# Reading substitutions in a minibinder for a Clostridium DUF4316 protein

The target is a DUF4316 domain-containing protein from Clostridium, or possibly one domain of it: MSCENDEIQRRIDRMNEKIENANRIDEIISTTEAYTRTERHLEQHSDINEPDNIRHTKEIQEKRKRDVENLKNKIVFGETFGESEYENLLENYAATEEYIEKNSDNLDKNSLKSLKRKQENREEKMNELK

The starting design is a 78-residue minibinder: MSRFRRLSPRERRRLIREGRAIVLVLLEVMYGILSGLGVSEAEIERAARSILEAFESGRDTLADAFARAARYARRVLA

The predicted pose of the binder on its target:
């Protein structure tokens, strides 16, 4: 009984993560466009602009860089990244190891290689966070 | 304010160069995401080359290039 409810909840959580990641992609695209156009504007007009305006614009650009990096990390490492980063990475790593163990014979070679690279990236990030 | 702007060949080349720089930054960001999700570098490079070629040839606008990158990333996430 509770095992069935847990599986249903896990399916719901995976679906919500896919929806959120799709929204994160859209936000990354929009923020990257704004960031890049503003960098080009600064390069073309920096000697004309007032120093306070340049400093303010650079602060906005630094926030955009951080926002894109955070969104990327949530897509790659999991939606709870930035809260309990290490614990959430470890949980996602273990879940994916279990998935590979149960399904390796049913996955094509490219899919299996992609999952293993993803696990390597998670392991690297966990080592950085220690 | 004029709604029409006739572009010289020099202005067209400049706008393509500027748009190309924007597309390249986009593709670099998408590379980080796709590589982190485990997509091989060869596959990412093929998709990036396709997006860039369509933009540079004039077949796609800048908006089209961004839409292609987004659709590719969403397909990988599905």
């Amino acid at each position: 009984m509770s095992c069935e409810n847990d599986e249903i909840q896990r399916r719901i959580d995976r679906m919500n993560e896919k929806i959120e990641n799709a929204n994160r992609i859209d936000e990354i695209i929009s923020t990257t466009e704004a960031y890049t156009r503003t960098e080009r504007h600064l390069e073309q007009h920096s000697d004309i602009n007032e120093p306070d305006n340049i400093r303010h614009t650079k602060e906005i650009q630094e926030k955009r860089k951080r926002d894109v990096e955070n969104l990327k990390n949530k897509i790659v490492f999991g939606e709870t990244f930035g809260e309990s980063e290490y614990e959430n990475l470890l949980e996602n790593y273990a879940a994916t190891e279990e998935y590979i163990e149960k399904n390796s014979d049913n996955l094509d070679k490219n899919s299996l290689k992609s999952l293993k690279r993803k696990q390597e990236n998670r392991e690297e990030k966990m080592n950085e966070l220690k | 304010m004029s709604r029409f702007r006739r572009l010289s060949p020099r202005e067209r080349r400049r706008l393509i160069r500027e748009g190309r720089a924007i597309v390249l930054v986009l593709l670099e960001v998408m590379y980080g995401i796709l590589s982190g999700l485990g997509v091989s570098e060869a596959e990412i490079e093929r998709a990036a080359r396709s997006i860039l070629e369509a933009f540079e040839s004039g077949r796609d606008t800048l908006a089209d290039a961004f839409a292609r990158a987004a659709r590719y990333a969403r397909r990988v996430l599905a």

The site is largely helical. From binder helix 3, Ala73 and Leu77 rest against target Ile25, Phe66 lies on target Ile29 and Glu33, and Arg74 forms a salt bridge with target Asp26. From binder helix 1, Ile22 meets target Thr36 and Arg37, Ile33 meets target Ile28 and Lys72, and Leu37 meets target Ile75.

All structures and binding outcomes here are computed predictions, not measurements. Each mutant is built on and compared with the reference, the best design so far, beginning with the starting design. Residues are the binder's unless marked as the target's.

## A21E/L37Y/L77I

In which direction, if any, does A21E/L37Y/L77I move binding?

Prediction: Downward; binding deteriorates. In the reference, Leu37 contacts target Ile75, Leu77 contacts target Asn21 and Ile25, and Ala21 has no consistent partner. The mutant cannot be placed reliably on the target, and no single substitution can be blamed.

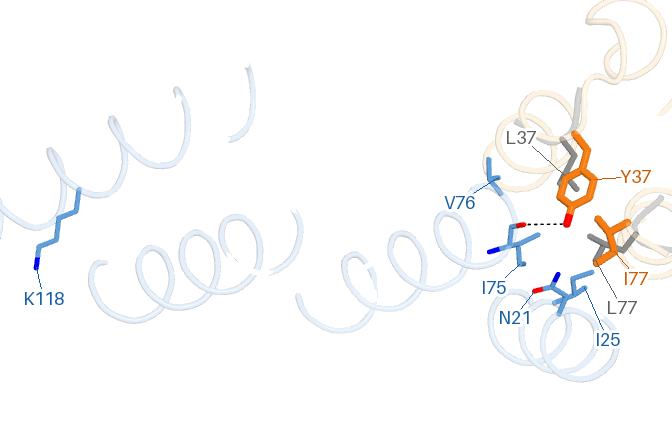
L37Y and L77I near target Asn21, Ile25 and Ile75, with old side chains gray, new ones orange and target residues blue. Dashes in these pictures mark polar contacts in a single prediction; a bond that most other predictions lack is treated as absent in the text.

## A70R

Should I worry that A70R might wreck binding?

Prediction: No, it should enhance it. Ala70, on helix 3, only grazes target Ile25 and Ile29. Arginine reaches target Asp26 and forms a salt bridge, so its length and positive charge probably explain the gain. This mutant becomes the reference.

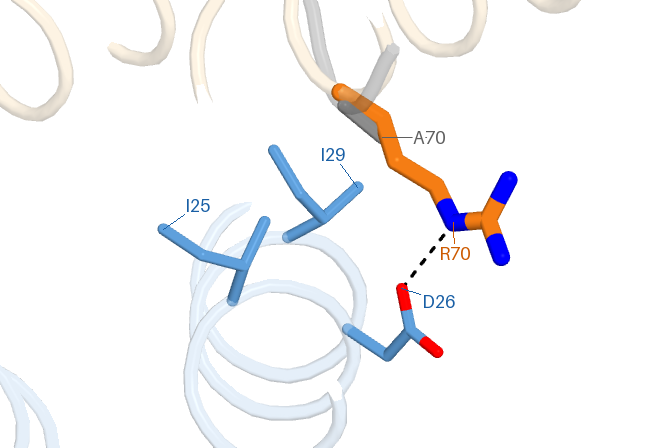
A70R with target Ile25, Asp26 and Ile29.

## A73E

Could A73E cost the binder some of its grip?

Prediction: Yes, the modelled grip loosens greatly. Ala73 sits against target Ile25, and with glutamate no dependable bound arrangement emerges. A larger, charged side chain probably fits poorly against this hydrophobic surface.

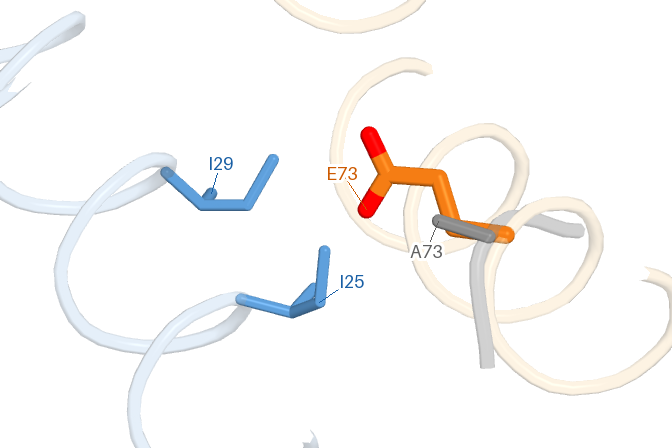
A73E laid onto the earlier design's pose, with target Ile25 and Ile29.

## L37A/R70H/L77V

Which way, if either, does binding go with L37A/R70H/L77V?

Prediction: Sharply downward. The shorter side chains may fail to reach target Ile75 from position 37, target Asp26 from 70 and target Ile25 from 77. The mutant's placement is uncertain, however, and the effects cannot be separated.

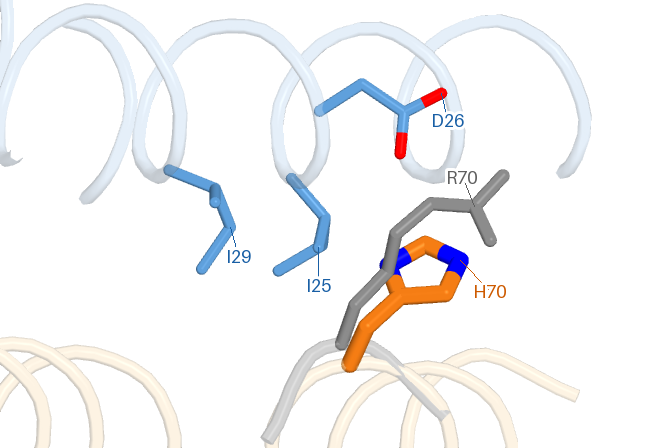
R70H laid onto the earlier design's pose, with target Ile25, Asp26 and Ile29.

## F66D

Is there reason to fear that F66D harms binding?

Prediction: Yes, binding is expected to worsen. Phe66 lies across target Ile29 and Glu33. Aspartate still touches the isoleucine but brings its negative charge close to the glutamate. Repulsion and loss of the ring probably outweigh new contacts elsewhere, such as Leu26 with target Ile29.

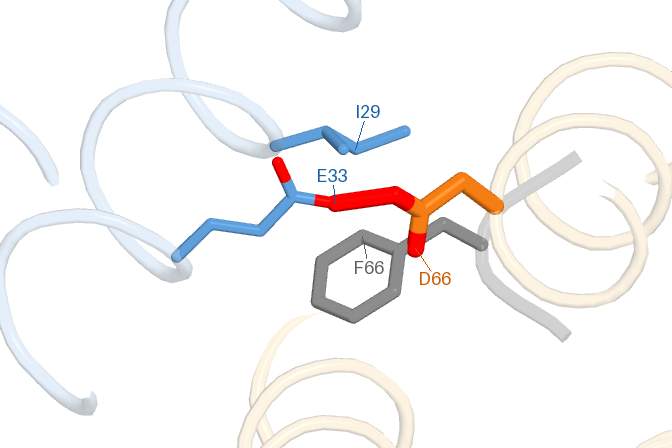
F66D with target Ile29 and Glu33.

## V25F

Might V25F weaken the binder's hold?

Prediction: No, the modelled hold tightens. Val25, on helix 1, only brushes target Thr32 and Thr36, whereas phenylalanine settles against both and against target Tyr35. The broader contact may account for the gain, although Val29 loses its packing with target Val68. V25F joins A70R in the reference.

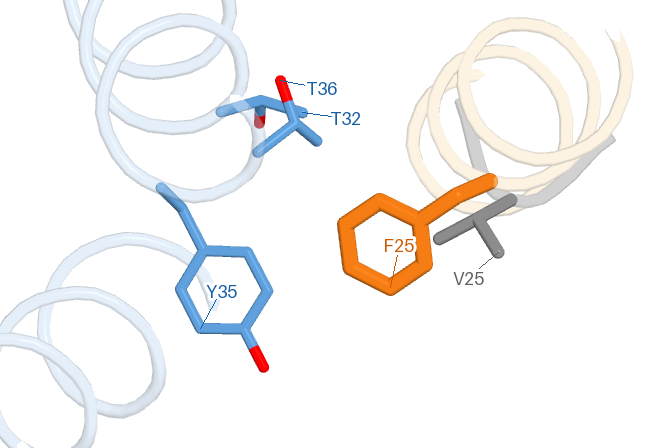
V25F with target Thr32, Tyr35 and Thr36, the old binder laid onto the new pose.

## G36W/G38Y/L77E

In which direction, if any, does G36W/G38Y/L77E shift binding?

Prediction: Steeply downward. The Gly36 backbone hydrogen-bonds to target Asn121, Gly38 in the following loop skims the target, and Leu77 covers target Ile25. The mutant has no trustworthy placement. Crowding where the glycines were, or charge beside the isoleucine, could be responsible.

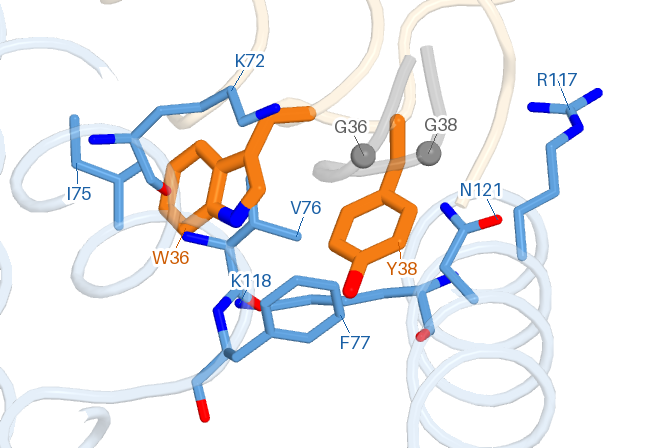
G36W and G38Y laid onto the earlier design's pose, near target Ile75, Arg117, Lys118 and Asn121.

## I33F/G36Y/V39E

Should I be concerned about binding with I33F/G36Y/V39E?

Prediction: Yes, it is expected to be far worse. Ile33 nestles among target Ile25, Ile28 and Lys72, Gly36 bonds to target Asn121, and Val39 has no steady partner. Aromatic rings may crowd this end of helix 1, but the mutant complex is too uncertain to tell.

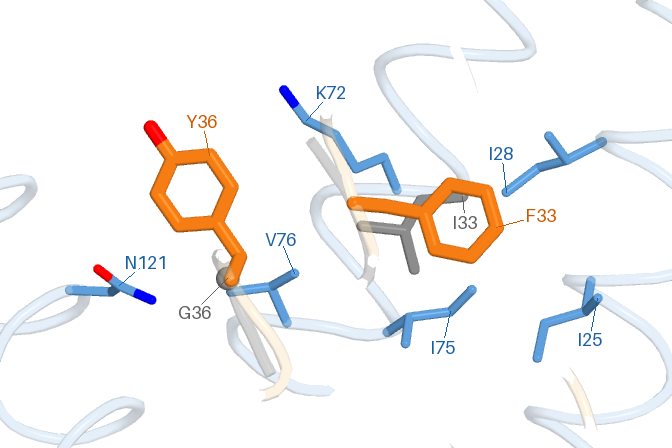
I33F and G36Y with target Ile25, Ile28, Lys72 and Asn121.

## I33P/R74Y/A78Q

Could I33P/R74Y/A78Q loosen the grip?

Prediction: Yes, the computed grip is much looser. Proline may disrupt helix 1 where Ile33 meets the target, and tyrosine cannot reproduce the Arg74 salt bridge to target Asp26. Ala78 only grazes target Lys18. With no reliable model of this combined mutant, each substitution's share is unknown.

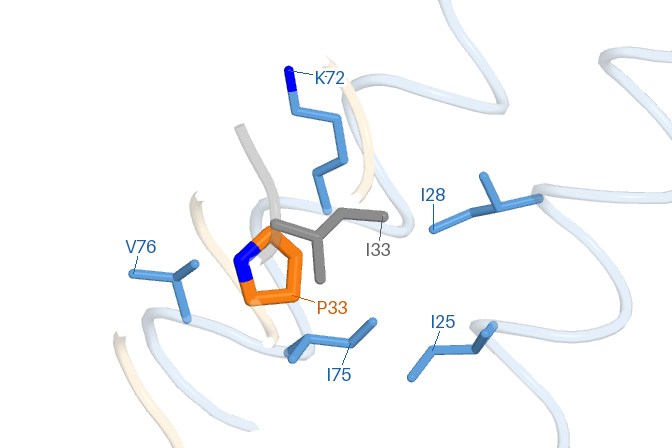
I33P with target Ile25, Ile28 and Lys72.

## I33F/G36N/R74F

Does I33F/G36N/R74F send binding up, down or neither?

Prediction: Far down. The substitutions affect the packing of Ile33, the Gly36 site beside target Asn121 and the Arg74 salt bridge together, and no convincing complex results. Losing the positive charge beside target Asp26 is one plausible contributor.

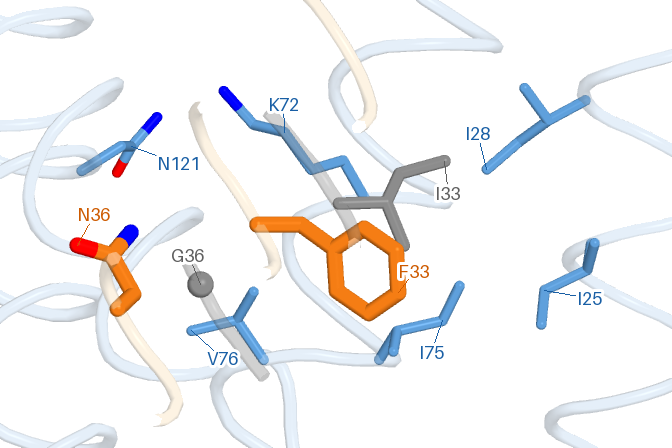
I33F and G36N with target Ile25, Ile28, Lys72 and Asn121.

## I22D

Should I worry that I22D might spoil binding?

Prediction: No, it should improve it. Ile22 rests on target Thr36. Aspartate keeps that contact and adds a salt bridge to target Arg40, suggesting that this polar patch rewards a complementary charge. I22D is carried into the reference.

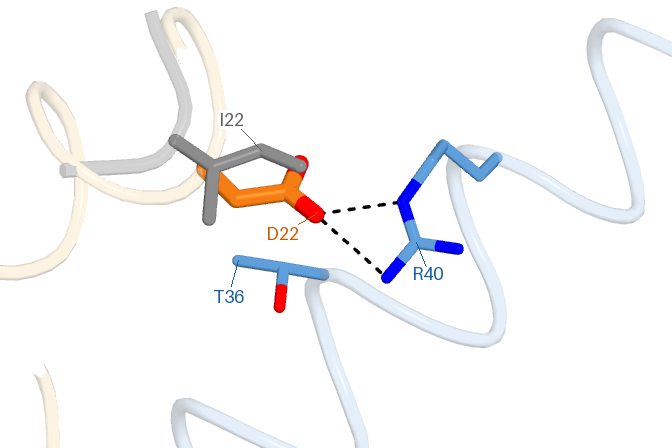
I22D with target Thr36 and Arg40.

## V39L

Could V39L cost the binder any grip?

Prediction: No, the modelled grip stays about the same. Valine and leucine at this loop position both make only glancing contact with target Arg117. The reference keeps Val39.

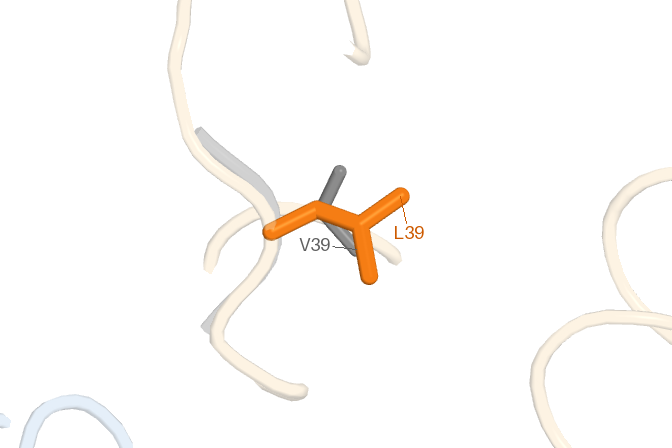
V39L, with no target residue close enough to be drawn.

## G38D

Which way, if either, does G38D move binding?

Prediction: Downward. Gly38 lightly touches target Ser114, Arg117, Lys118 and Asn121. Aspartate makes no lasting contact, despite the positive charges nearby. The loop may need glycine's small size or flexibility.

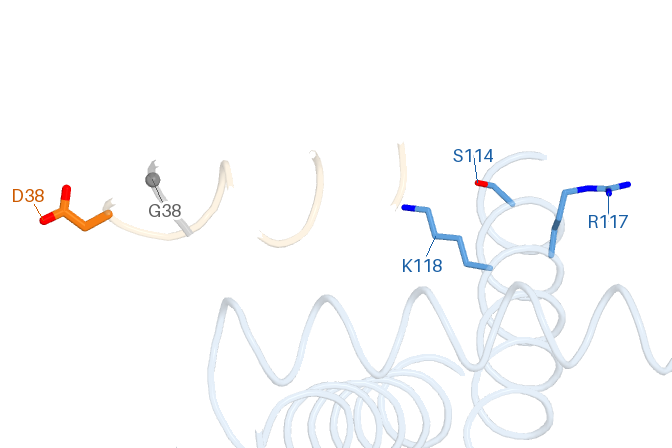
G38D with target Ser114, Arg117 and Lys118.

## D22L/V29T/V39F

Is D22L/V29T/V39F a cause for concern?

Prediction: Yes, binding is expected to worsen greatly. Leucine cannot keep the Asp22 salt bridge to target Arg40, while Val29 and Val39 have only faint contacts to lose. The mutant cannot be positioned with confidence, so the lost charge is just one candidate cause.

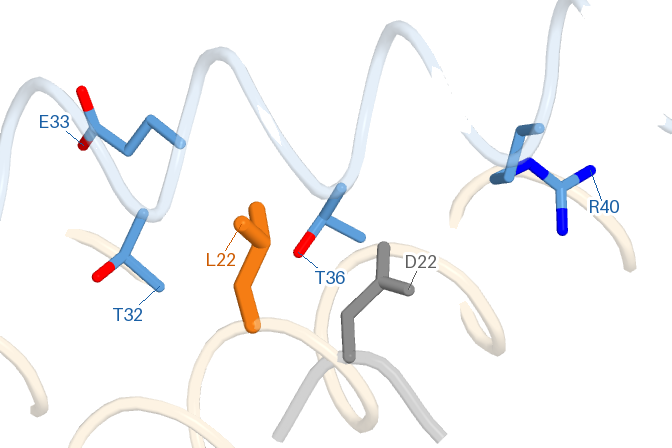
D22L with target Thr32, Glu33, Thr36 and Arg40.

## V39F

Might V39F alone weaken the hold?

Prediction: Yes, the computed hold is far weaker. Phenylalanine, like valine, merely brushes target Arg117. Elsewhere, Arg74 loses its hydrogen bond to the backbone of target Ala22, but the contacts do not explain so large a drop.

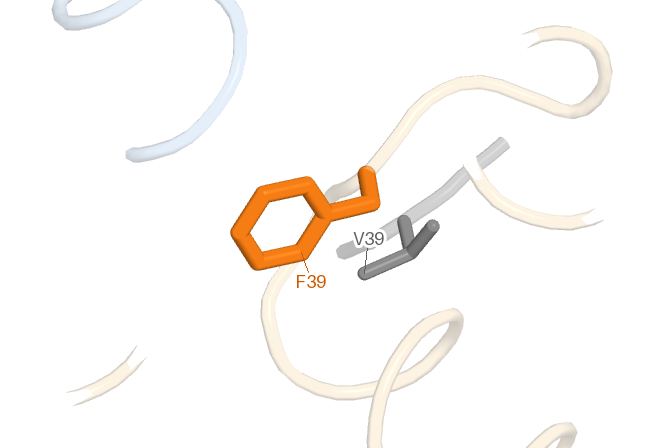
V39F, with no target residue near enough to be drawn.

## L37V/L62I/L77M

In which direction, if any, does L37V/L62I/L77M take binding?

Prediction: Upward; binding improves. Val37 keeps leucine's contact with target Ile75 and adds target Val76. Met77 stays on target Ile25 but gives up target Asn21, and position 62 still scarcely reaches target Arg40. Elsewhere, Asp22 gains a hydrogen bond to target Thr36, and Ile33 meets target Ile75. The overall fit may be closer, though no substitution can be credited alone. All three enter the reference.

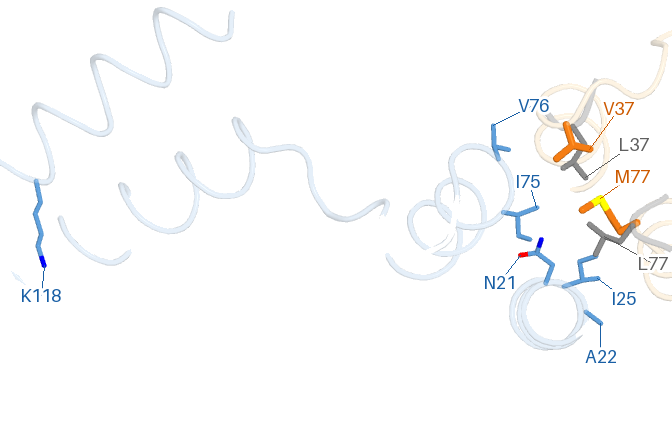
L77M and L37V with target Asn21, Ile25, Ile75 and Val76.

## F25V

Should I worry that F25V might damage binding?

Prediction: No, it seems to leave binding about the same. Valine retains target Thr36 but loses the ring's contacts with target Thr32 and Tyr35, and the Arg74 hydrogen bond to target Ala22 disappears. The contacts do not explain why phenylalanine helps in the earlier design yet matters little here. The reference keeps Phe25.

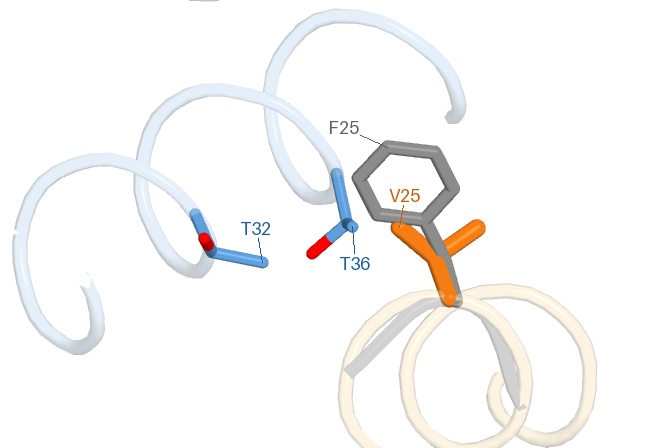
F25V with target Thr32 and Thr36, the old binder laid onto the new pose.

## D22Y

Could D22Y cost the binder some of its grip?

Prediction: Yes, the modelled grip loosens severely. Tyrosine touches target Thr36, Glu39 and Arg40 and hydrogen-bonds to target Glu43. However, the salt bridge to target Arg40 and the hydrogen bond to target Thr36 are gone, and Phe25 no longer rests on that threonine. Charge pairing appears to count for more here than added surface.

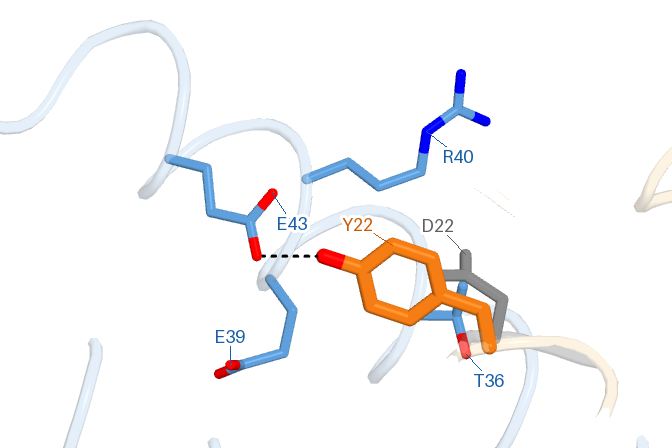
D22Y with target Thr36, Glu39, Arg40 and Glu43, the old binder laid onto the new pose.

## E18K/D22Q/R70I

Does E18K/D22Q/R70I move binding up, down or neither?

Prediction: Down. Lys18 lacks glutamate's light contact with target Arg40 and Gln44. Gln22 lies against target Tyr35 and Glu39, and Ile70 against target Ile25 and Ile29, without the salt bridges formerly made at these positions. The binder also shifts, carrying Phe25 toward target Lys65, Val68 and Glu69. The lost charge pairs may help hold it in register, though their effects are not isolated.

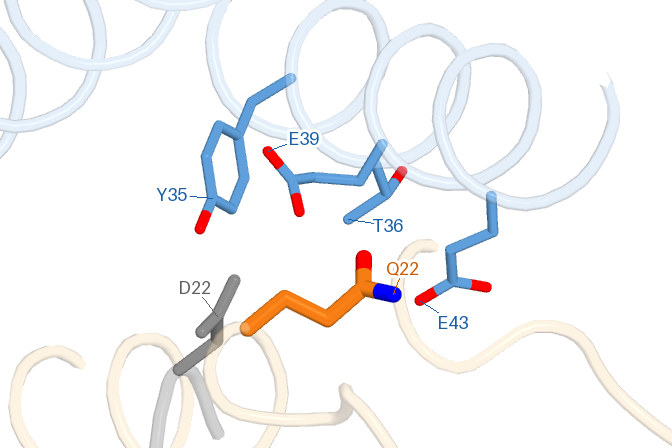
D22Q with target Tyr35, Thr36, Glu39 and Glu43, the old binder laid onto the new pose.

## I22D/V25F/L37V/L62I/A70R/L77M

The best design overall carries these substitutions and is predicted to bind far better than the start, with a confidently modelled interface: MSRFRRLSPRERRRLIREGRADVLFLLEVMYGILSGVGVSEAEIERAARSILEAFESGRDTIADAFARARRYARRVMA

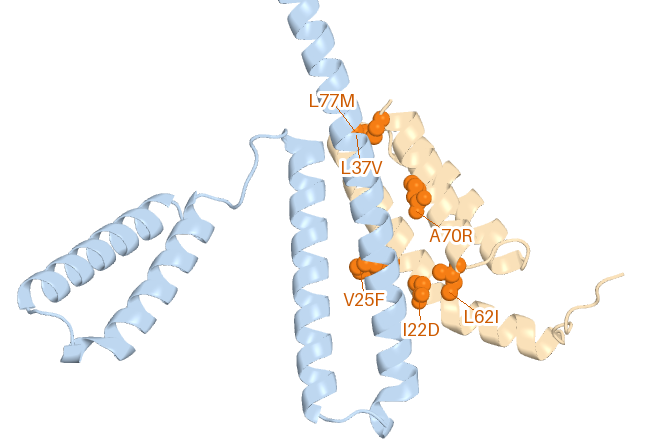
The whole final complex, with the target pale blue, the binder pale orange and side chains that differ from the start as orange spheres.

## What this target wants from a binder

The predictions favor hydrophobic packing flanked by matched charges. The clearest single gains come from an acidic Asp22 facing target Arg40 and a long, basic Arg70, which joins Arg74 at target Asp26.

On helix 3, they favor a small Ala73 and a nonpolar residue such as Met77 against target Ile25, with Phe66 over target Ile29. On helix 1, aliphatic Ile33 and Val37 cover target Ile28, Ile75 and Val76. The evidence for positions 33, 37, 74 and 77 comes only from combined substitutions. Phe25 adds contact around target Tyr35, though valine does about as well in the final background.

The predictions argue against acidic residues at 38, 66 and 73, tyrosine at 22, and phenylalanine at 39, where leucine is tolerated. Keeping Gly36 also looks prudent, since every mutant replacing it fares far worse, although always alongside other substitutions.